Target, an SCP2 domain-containing protein: MMGVFKDADQVYELIGGLFHELAENQVVVEKVAASGLLIRFAYTEPESEIWLDAREKDPNNVVIITGPAPDLTPEVEMSMKADIAHNFWLGNVNLMVALTRKQITAKGPIPKTMKLLPVIKPAYAMYRNMLAERGLSDMITKK

Starting minibinder, 64 residues: SEEEEEEAGREVHDLVIQLIEAEDEETRARLKREIREIIEKVGEESEVAKLAQEVLAYLEEEEQ

This is the structural model for those sequences.
Amino acid sequence: MMGVFKDADQVYELIGGLFHELAENQVVVEKVAASGLLIRFAYTEPESEIWLDAREKDPNNVVIITGPAPDLTPEVEMSMKADIAHNFWLGNVNLMVALTRKQITAKGPIPKTMKLLPVIKPAYAMYRNMLAERGLSDMITKK
Amino acid sequence: SEEEEEEAGREVHDLVIQLIEAEDEETRARLKREIREIIEKVGEESEVAKLAQEVLAYLEEEEQ
Repeated sequence: MMGVFKDADQVYELIGGLFHELAENQVVVEKVAASGLLIRFAYTEPESEIWLDAREKDPNNVVIITGPAPDLTPEVEMSMKADIAHNFWLGNVNLMVALTRKQITAKGPIPKTMKLLPVIKPAYAMYRNMLAERGLSDMITKK
Repeated sequence: SEEEEEEAGREVHDLVIQLIEAEDEETRARLKREIREIIEKVGEESEVAKLAQEVLAYLEEEEQ
């Protein structure tokens, strides 16, 4: 059963790349940093993980980690198939619905994570643009 | 049913986003009331109601 991504490296290139772009967006990064959250995004199919480290509350130092970080303990952990993460960043997934359907499993203070939802709205267009710029427009689907 | 819970999830999600962004006390009170009405409609034991209650409690604590 093959998903949207070829392997974990592609997850890191695309979703990780998006996270790096968000960290460079001044409006977004200021609010993400203010959250102070340490979030682990744990994916399957393919197995992969991306961490967002905003614990310093410094917009110039929001750290994105692609791959395992065994010495860290996340405040929030979001688990899902990589295809669900892909569709989330396309803007096709409602978080409350996904949690209810158990498409996404969350550990930690869900309300703190939900406060970031309005902040990351620009990410949906950014992800679509990034895919198009990389010649991956066939990955831009509505589901 | 799952369809009713899914619809409630979409409604709560939209109301929560509006509540997070709202600065006006009257608007915030209306949005909280609407969320509570959905919780009552679907029942407190449903997953969407549990999530909605957790979000409301957090946001109200921040206001205090």

The site has two largely helical stretches. One runs from target Asn94 to Lys102 and includes the nonpolar Leu95, Met96, Val97 and Leu99. The other runs from Pro109 to Pro118 and sets Pro111, Met114 and Leu117 beside the positive Lys112 and Lys115. The binder meets them with helices 1 and 3. Every residue numbered above 90 here is the target's, and all others are the binder's.

All structures and outcomes below come from computation rather than measurement. Each step changes the parent sequence, meaning the best design so far.

## Step 1

What do Gly9 to Ile and Ile17 to Pro do to predicted binding?

Result: They greatly impair it, so the parent sequence stays. In helix 1, Ile9 rests against target Val97, but Pro17 loses the contacts isoleucine makes with Leu117 and Pro118. Proline also lacks the backbone NH needed for helical hydrogen bonding, so it may distort the helix.

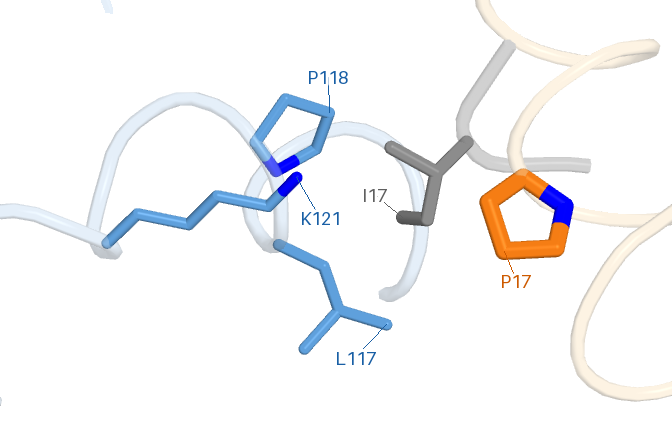
Ile17 to Pro near target Leu117, Pro118 and Lys121, with the old side chain gray, the new one orange and target residues blue. Each close-up shows one of several predicted models, with close polar atoms joined by dashes; the text goes by what most predictions agree on, which may be fewer bonds.

## Step 2

Only variants predicted to improve binding are kept. Does Glu47 to Leu with Tyr58 to Arg qualify?

Result: It doesn't; predicted binding falls sharply. In helix 3, Leu47 only grazes target Thr100, against which glutamate packs. Arg58 keeps tyrosine's contacts with Pro111 and Lys112, loses Lys115, and brings a positive charge close to Lys112. Repulsion plausibly contributes.

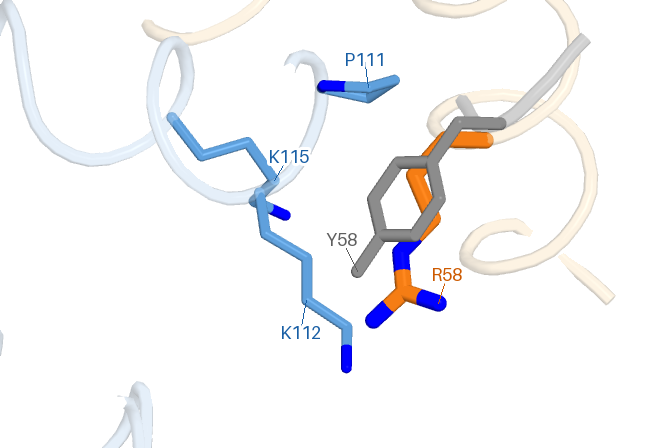
Tyr58 to Arg beside target Pro111, Lys112 and Lys115.

## Step 3

Is Glu21 to Asp with Leu51 to Val predicted to favor binding?

Result: No, the pair is unfavorable and is dropped. The shorter Asp21 in helix 1 no longer reaches target Pro118. Val51 in helix 3 still meets Met96 and Leu99, though it may cover this nonpolar patch less well than leucine.

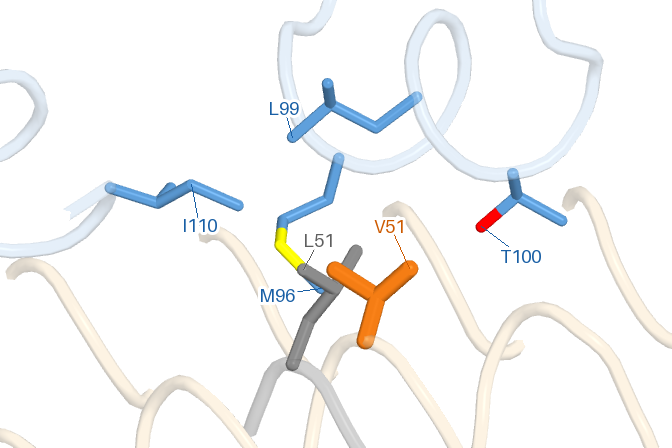
Leu51 to Val among target Met96, Leu99, Thr100 and Ile110.

## Step 4

Weaker or stronger: the binder with His13 to Lys and Glu62 to Gln?

Result: Much weaker in the prediction, so neither change is kept. Lys13 in helix 1 still touches target Asn94 and Met96 but loses histidine's hydrogen bond to Asn94 and contact with Leu95. In helix 3, uncharged Gln62 gives up the salt bridge to Lys115. Either change could be responsible.

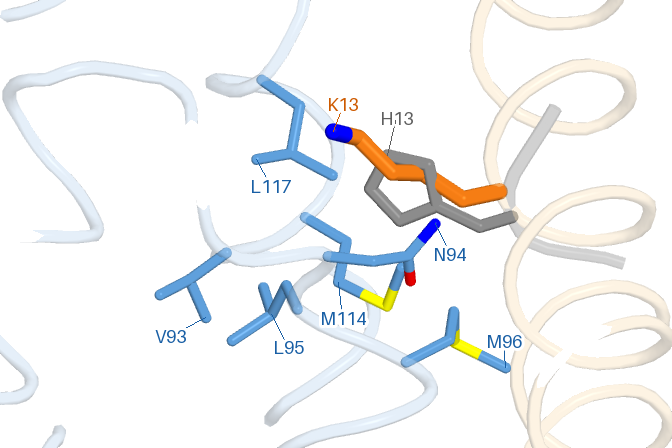
His13 to Lys with target Asn94, Leu95, Met96 and Met114.

## Step 5

How do Ile20 to Val and Glu21 to Leu affect predicted binding strength?

Result: It increases, and this variant becomes the parent sequence. In helix 1, the smaller Val20 keeps target Lys115 and trades Pro118 for Pro111. Leu21 only brushes Lys115 and glutamate's former partner, Pro118. Elsewhere, binder His13 gains Met114 and Tyr58 gains Pro109, while Glu54, Leu59 and Glu62 lose packing. The benefit may come from the binder settling differently on the site.

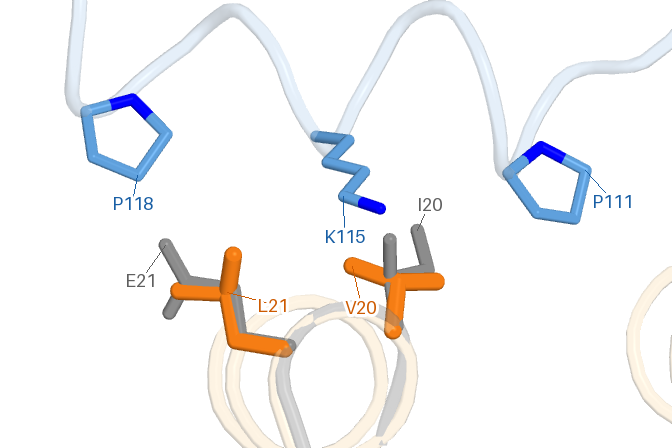
Ile20 to Val and Glu21 to Leu near target Pro111, Lys115 and Pro118, with the old binder superimposed on the new pose.

## Step 6

With Val12 to Leu and Val48 to Met, is the binder expected to be stronger or weaker than the parent sequence?

Result: Far weaker, and it is dropped. Leu12 in helix 1 keeps target Met96, while Met48 in helix 3 presses on Thr100, which valine only grazes. Binder Glu5, Glu6 and His13 lose packing against Thr100, Arg101 and Leu95 respectively, so the extra bulk may displace helix 1.

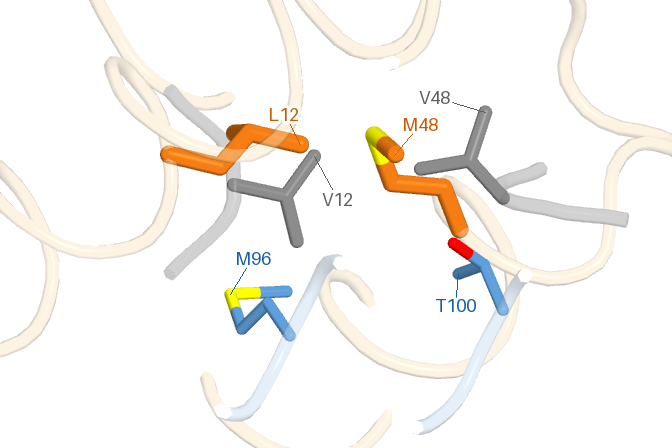
Val48 to Met and Val12 to Leu beside target Met96 and Thr100.

## Step 7

What do Glu2 to Ile and Val48 to Tyr do to predicted binding?

Result: They impair it severely and are discarded. Position 2, at the start of helix 1, has no stable contact in either form. Tyr48 reaches target Val97 and Thr100, but binder Glu6 and Glu5 lose their packing on those residues, suggesting that the ring crowds helix 1.

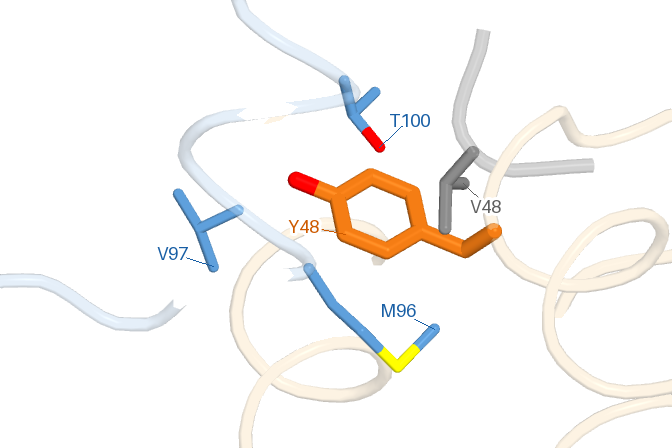
Val48 to Tyr near target Met96, Val97 and Thr100.

## Step 8

Does Glu6 to Asp with Gly9 to Ala qualify as an improvement?

Result: It qualifies; predicted binding goes up, and both helix 1 changes join the parent sequence. Asp6 keeps the salt bridge to target Arg101 while shedding glutamate's packing on Val97 and Arg101. Ala9 sets a methyl group against Met96 and Val97, which glycine hardly reaches, and binder Val48 now rests on Thr100. Alanine may fill a small gap and steady the helix, though its share cannot be separated from that of Asp6.

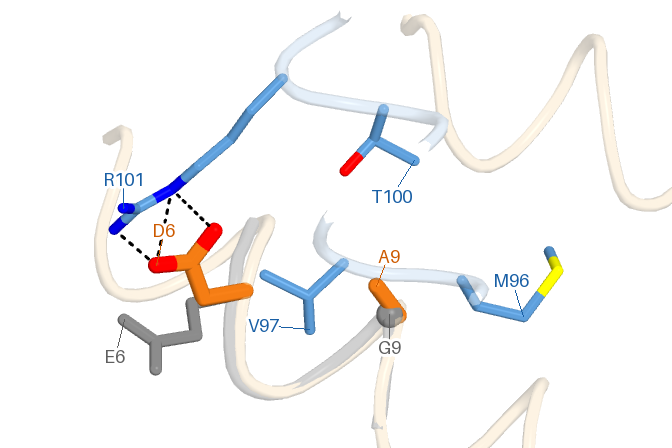
Gly9 to Ala and Glu6 to Asp with target Met96, Val97, Thr100 and Arg101.

## Step 9

Is Ala9 to Met with Ile17 to Phe predicted to favor binding?

Result: No, the pair is highly unfavorable and is dropped. In the parent sequence, Ala9 lies against target Met96 and Val97, and Ile17 against Met114, Leu117 and Pro118. The larger replacements may not fit, but the variant cannot be placed reliably on the target, so no contacts can confirm this.

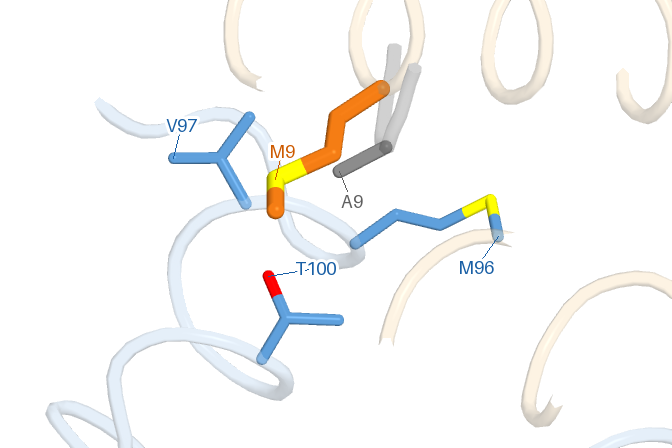
Ala9 to Met with target Met96, Val97 and Thr100.

## Step 10

Weaker or stronger: the binder with Val48 to Ser and Leu51 to Trp?

Result: Much weaker as modelled, so the parent sequence stands. Small, polar Ser48 largely lets go of target Thr100. Trp51 touches Met96, Leu99 and Thr100 just as leucine does, so its bulk brings no new partner and may fit awkwardly.

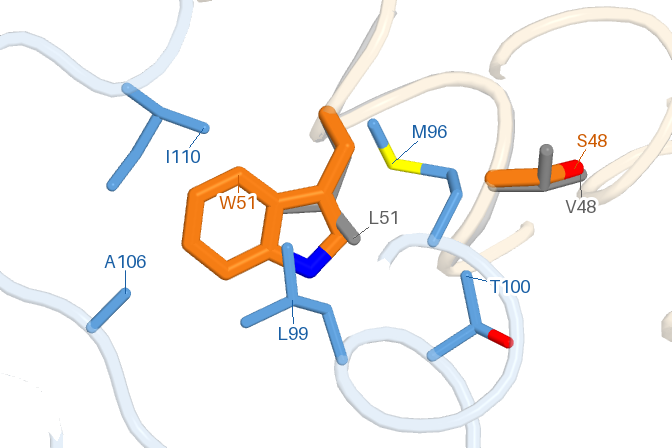
Leu51 to Trp and Val48 to Ser among target Met96, Leu99, Thr100, Ala106 and Ile110.

## Step 11

How do Val16 to Leu and Leu51 to Tyr affect predicted binding strength?

Result: It decreases, and the pair is set aside. Leu16 in helix 1 keeps target Met114, and Tyr51 adds Ile110 to leucine's partners. However, binder Val12 loses Met96 and His13 loses Met114. The larger side chains may gain room at their neighbors' expense.

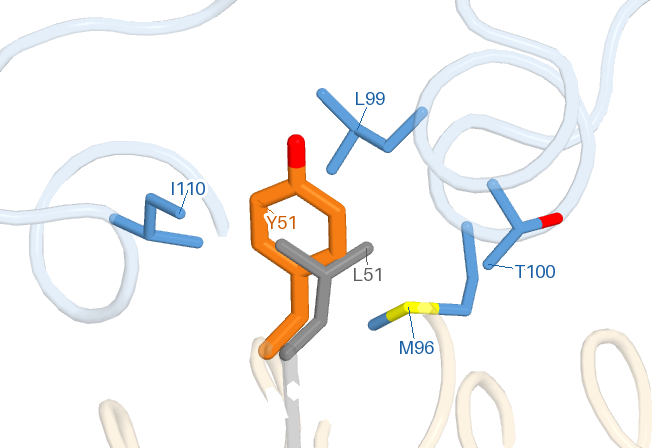
Leu51 to Tyr beside target Met96, Leu99, Thr100 and Ile110.

## Step 12

With Arg10 to Ser and Leu51 to Asp, is the binder expected to be stronger or weaker than the parent sequence?

Result: Far weaker, and it is discarded. Position 10 in helix 1 only skims target Asn94 and Val97 either way. Asp51 nearly loses Met96, Leu99 and Thr100, and binder Val12 parts from Met96. A carboxylate probably suits this patch poorly, since nonpolar groups cannot replace the water around a charge.

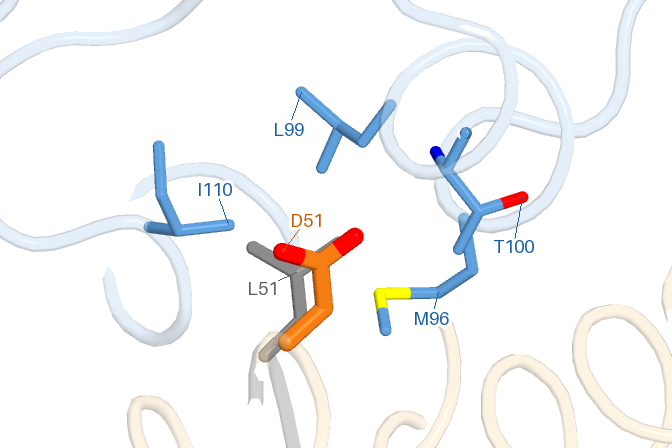
Leu51 to Asp near target Met96, Leu99, Thr100 and Ile110.

## Step 13

Does Leu21 to Ile with Glu47 to Tyr earn a place in the parent sequence?

Result: It doesn't; predicted binding drops steeply. Ile21 loses leucine's contact with target Lys115 and only brushes Pro118. Tyr47 lies against Leu99, Thr100 and Lys102 but cannot form glutamate's salt bridge to Lys102, and binder Val48 loses Thr100. The ring may disturb the local fit.

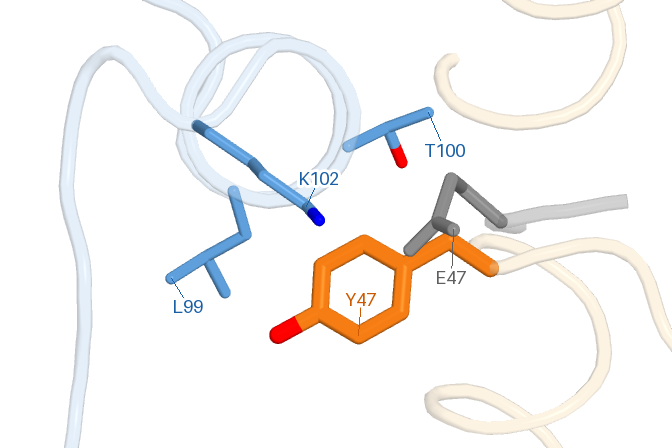
Glu47 to Tyr with target Leu99, Thr100 and Lys102.

## Step 14

Is Arg10 to His with Val16 to Gly predicted to favor binding?

Result: No, the pair is unfavorable and is not kept. His10 engages target Asn94 and Val97 more closely than arginine, hydrogen bonding to Asn94. Meanwhile Gly16 almost loses Met114, and binder His13 and Ile17 part from it too, although Val20 gains it. Thinner packing there and glycine's flexibility may outweigh the new bond.

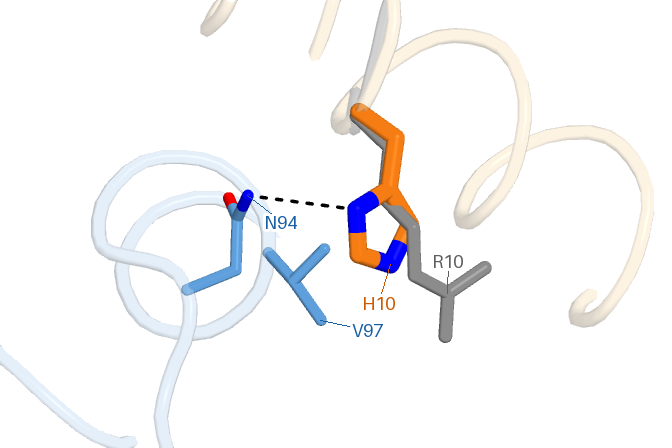
Arg10 to His beside target Asn94 and Val97.

## Step 15

How do Asp6 to Ser and Ile17 to Asn affect predicted binding strength?

Result: It decreases greatly, so the parent sequence stays. Ser6 replaces the salt bridge to target Arg101 with a hydrogen bond. Polar Asn17 keeps Pro118 but loses the nonpolar Met114 and Leu117. Both the missing charge pair and the reduced hydrophobic contact could matter.

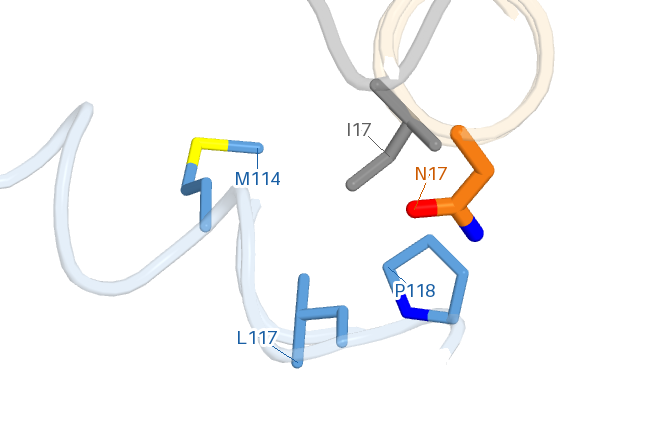
Ile17 to Asn near target Met114, Leu117 and Pro118.

## Step 16

With Leu21 to Phe and Glu47 to Gln, is the binder expected to be stronger or weaker than the parent sequence?

Result: Neither; predicted binding is about equal, and the parent sequence stays. Phe21 keeps target Lys115 and adds Pro118. Gln47 keeps Thr100 but loses the salt bridge to Lys102. Either that bridge matters little or the added packing offsets its loss.

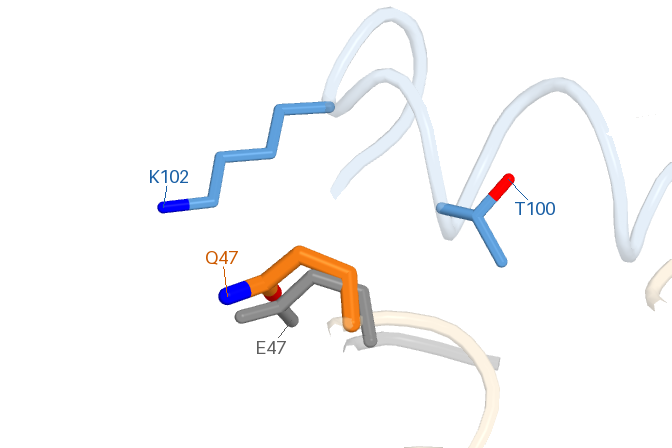
Glu47 to Gln beside target Thr100 and Lys102.

## Step 17

What do Arg10 to Trp and Val20 to Gln do to predicted binding?

Result: They impair it heavily and are dropped. Trp10 lies against target Asn94 and Val97, which arginine only skims. Gln20 keeps Lys115 but exchanges Pro111 for Pro118, while binder His13 and Ile17 lose Met114 and Leu59 loses Pro111. The pair may shift the binder away from those nonpolar residues.

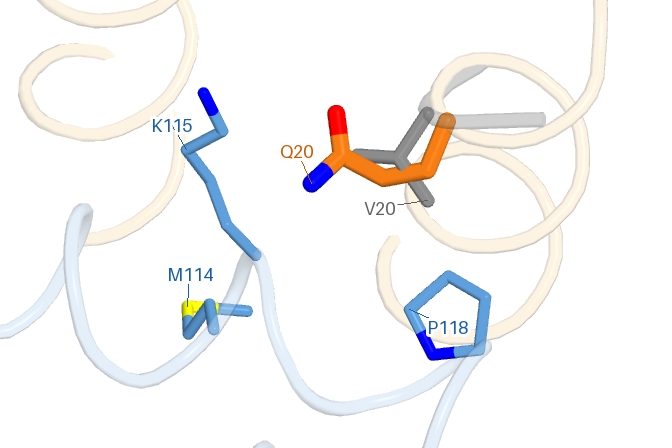
Val20 to Gln near target Met114, Lys115 and Pro118, with the old binder superimposed on the new pose.

## Step 18

Does Glu2 to Tyr with Leu59 to Met qualify as an improvement?

Result: It doesn't; predicted binding is essentially flat, and neither change is kept. Tyr2 rests on target Arg101, which glutamate scarcely reaches, while Met59 in helix 3 loosens leucine's contact with Pro111. These effects may be minor or may cancel.

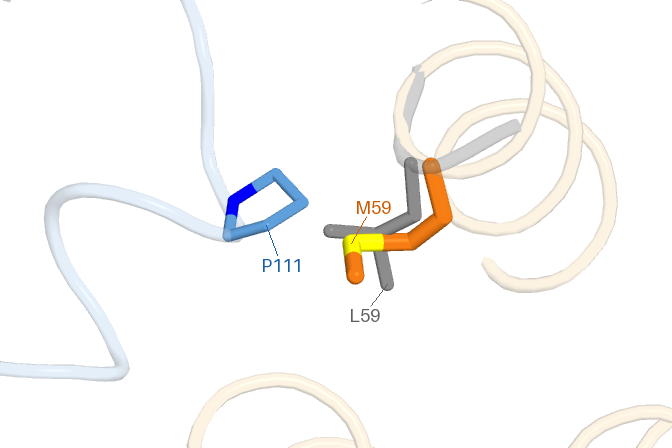
Leu59 to Met beside target Pro111.

## What the predictions favor

The best design overall: SEEEEDEAAREVHDLVIQLVLAEDEETRARLKREIREIIEKVGEESEVAKLAQEVLAYLEEEEQ

It carries Ile20 to Val and Glu21 to Leu from step 5, plus Glu6 to Asp and Gly9 to Ala from step 8. It is predicted to bind far better than the starting design, and its interface is modelled with confidence.

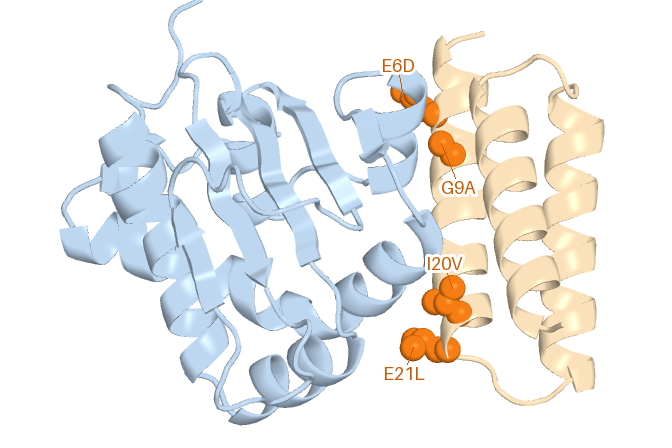
The final complex, with the target pale blue, the binder pale orange and side chains that differ from the start as orange spheres.

Because the changes come in pairs, preferences at single positions are inferences. On binder helix 1, the predictions favor an acidic Asp6 facing target Arg101 and a small Ala9 against Met96 and Val97. Val12, His13, Val16 and Ile17 cover the mostly nonpolar surface around Met96 and Met114. Compact Val20 meets Pro111 and Lys115, with leucine or perhaps phenylalanine beside it at position 21.

On binder helix 3, they favor Val48 against target Thr100 and a medium-sized, nonpolar Leu51 against Met96, Leu99 and Thr100. Position 47 suits a polar glutamate or perhaps glutamine, while Val55, Tyr58 and Leu59 gather around Pro111.

The predictions argue against bulk at binder positions 9 and 48, proline or a polar residue at 17, a smaller, aromatic or charged residue at 51, and positive charge near target Lys112. Overall they favor modest side chains that preserve their neighbors' packing on target Met96 and Met114.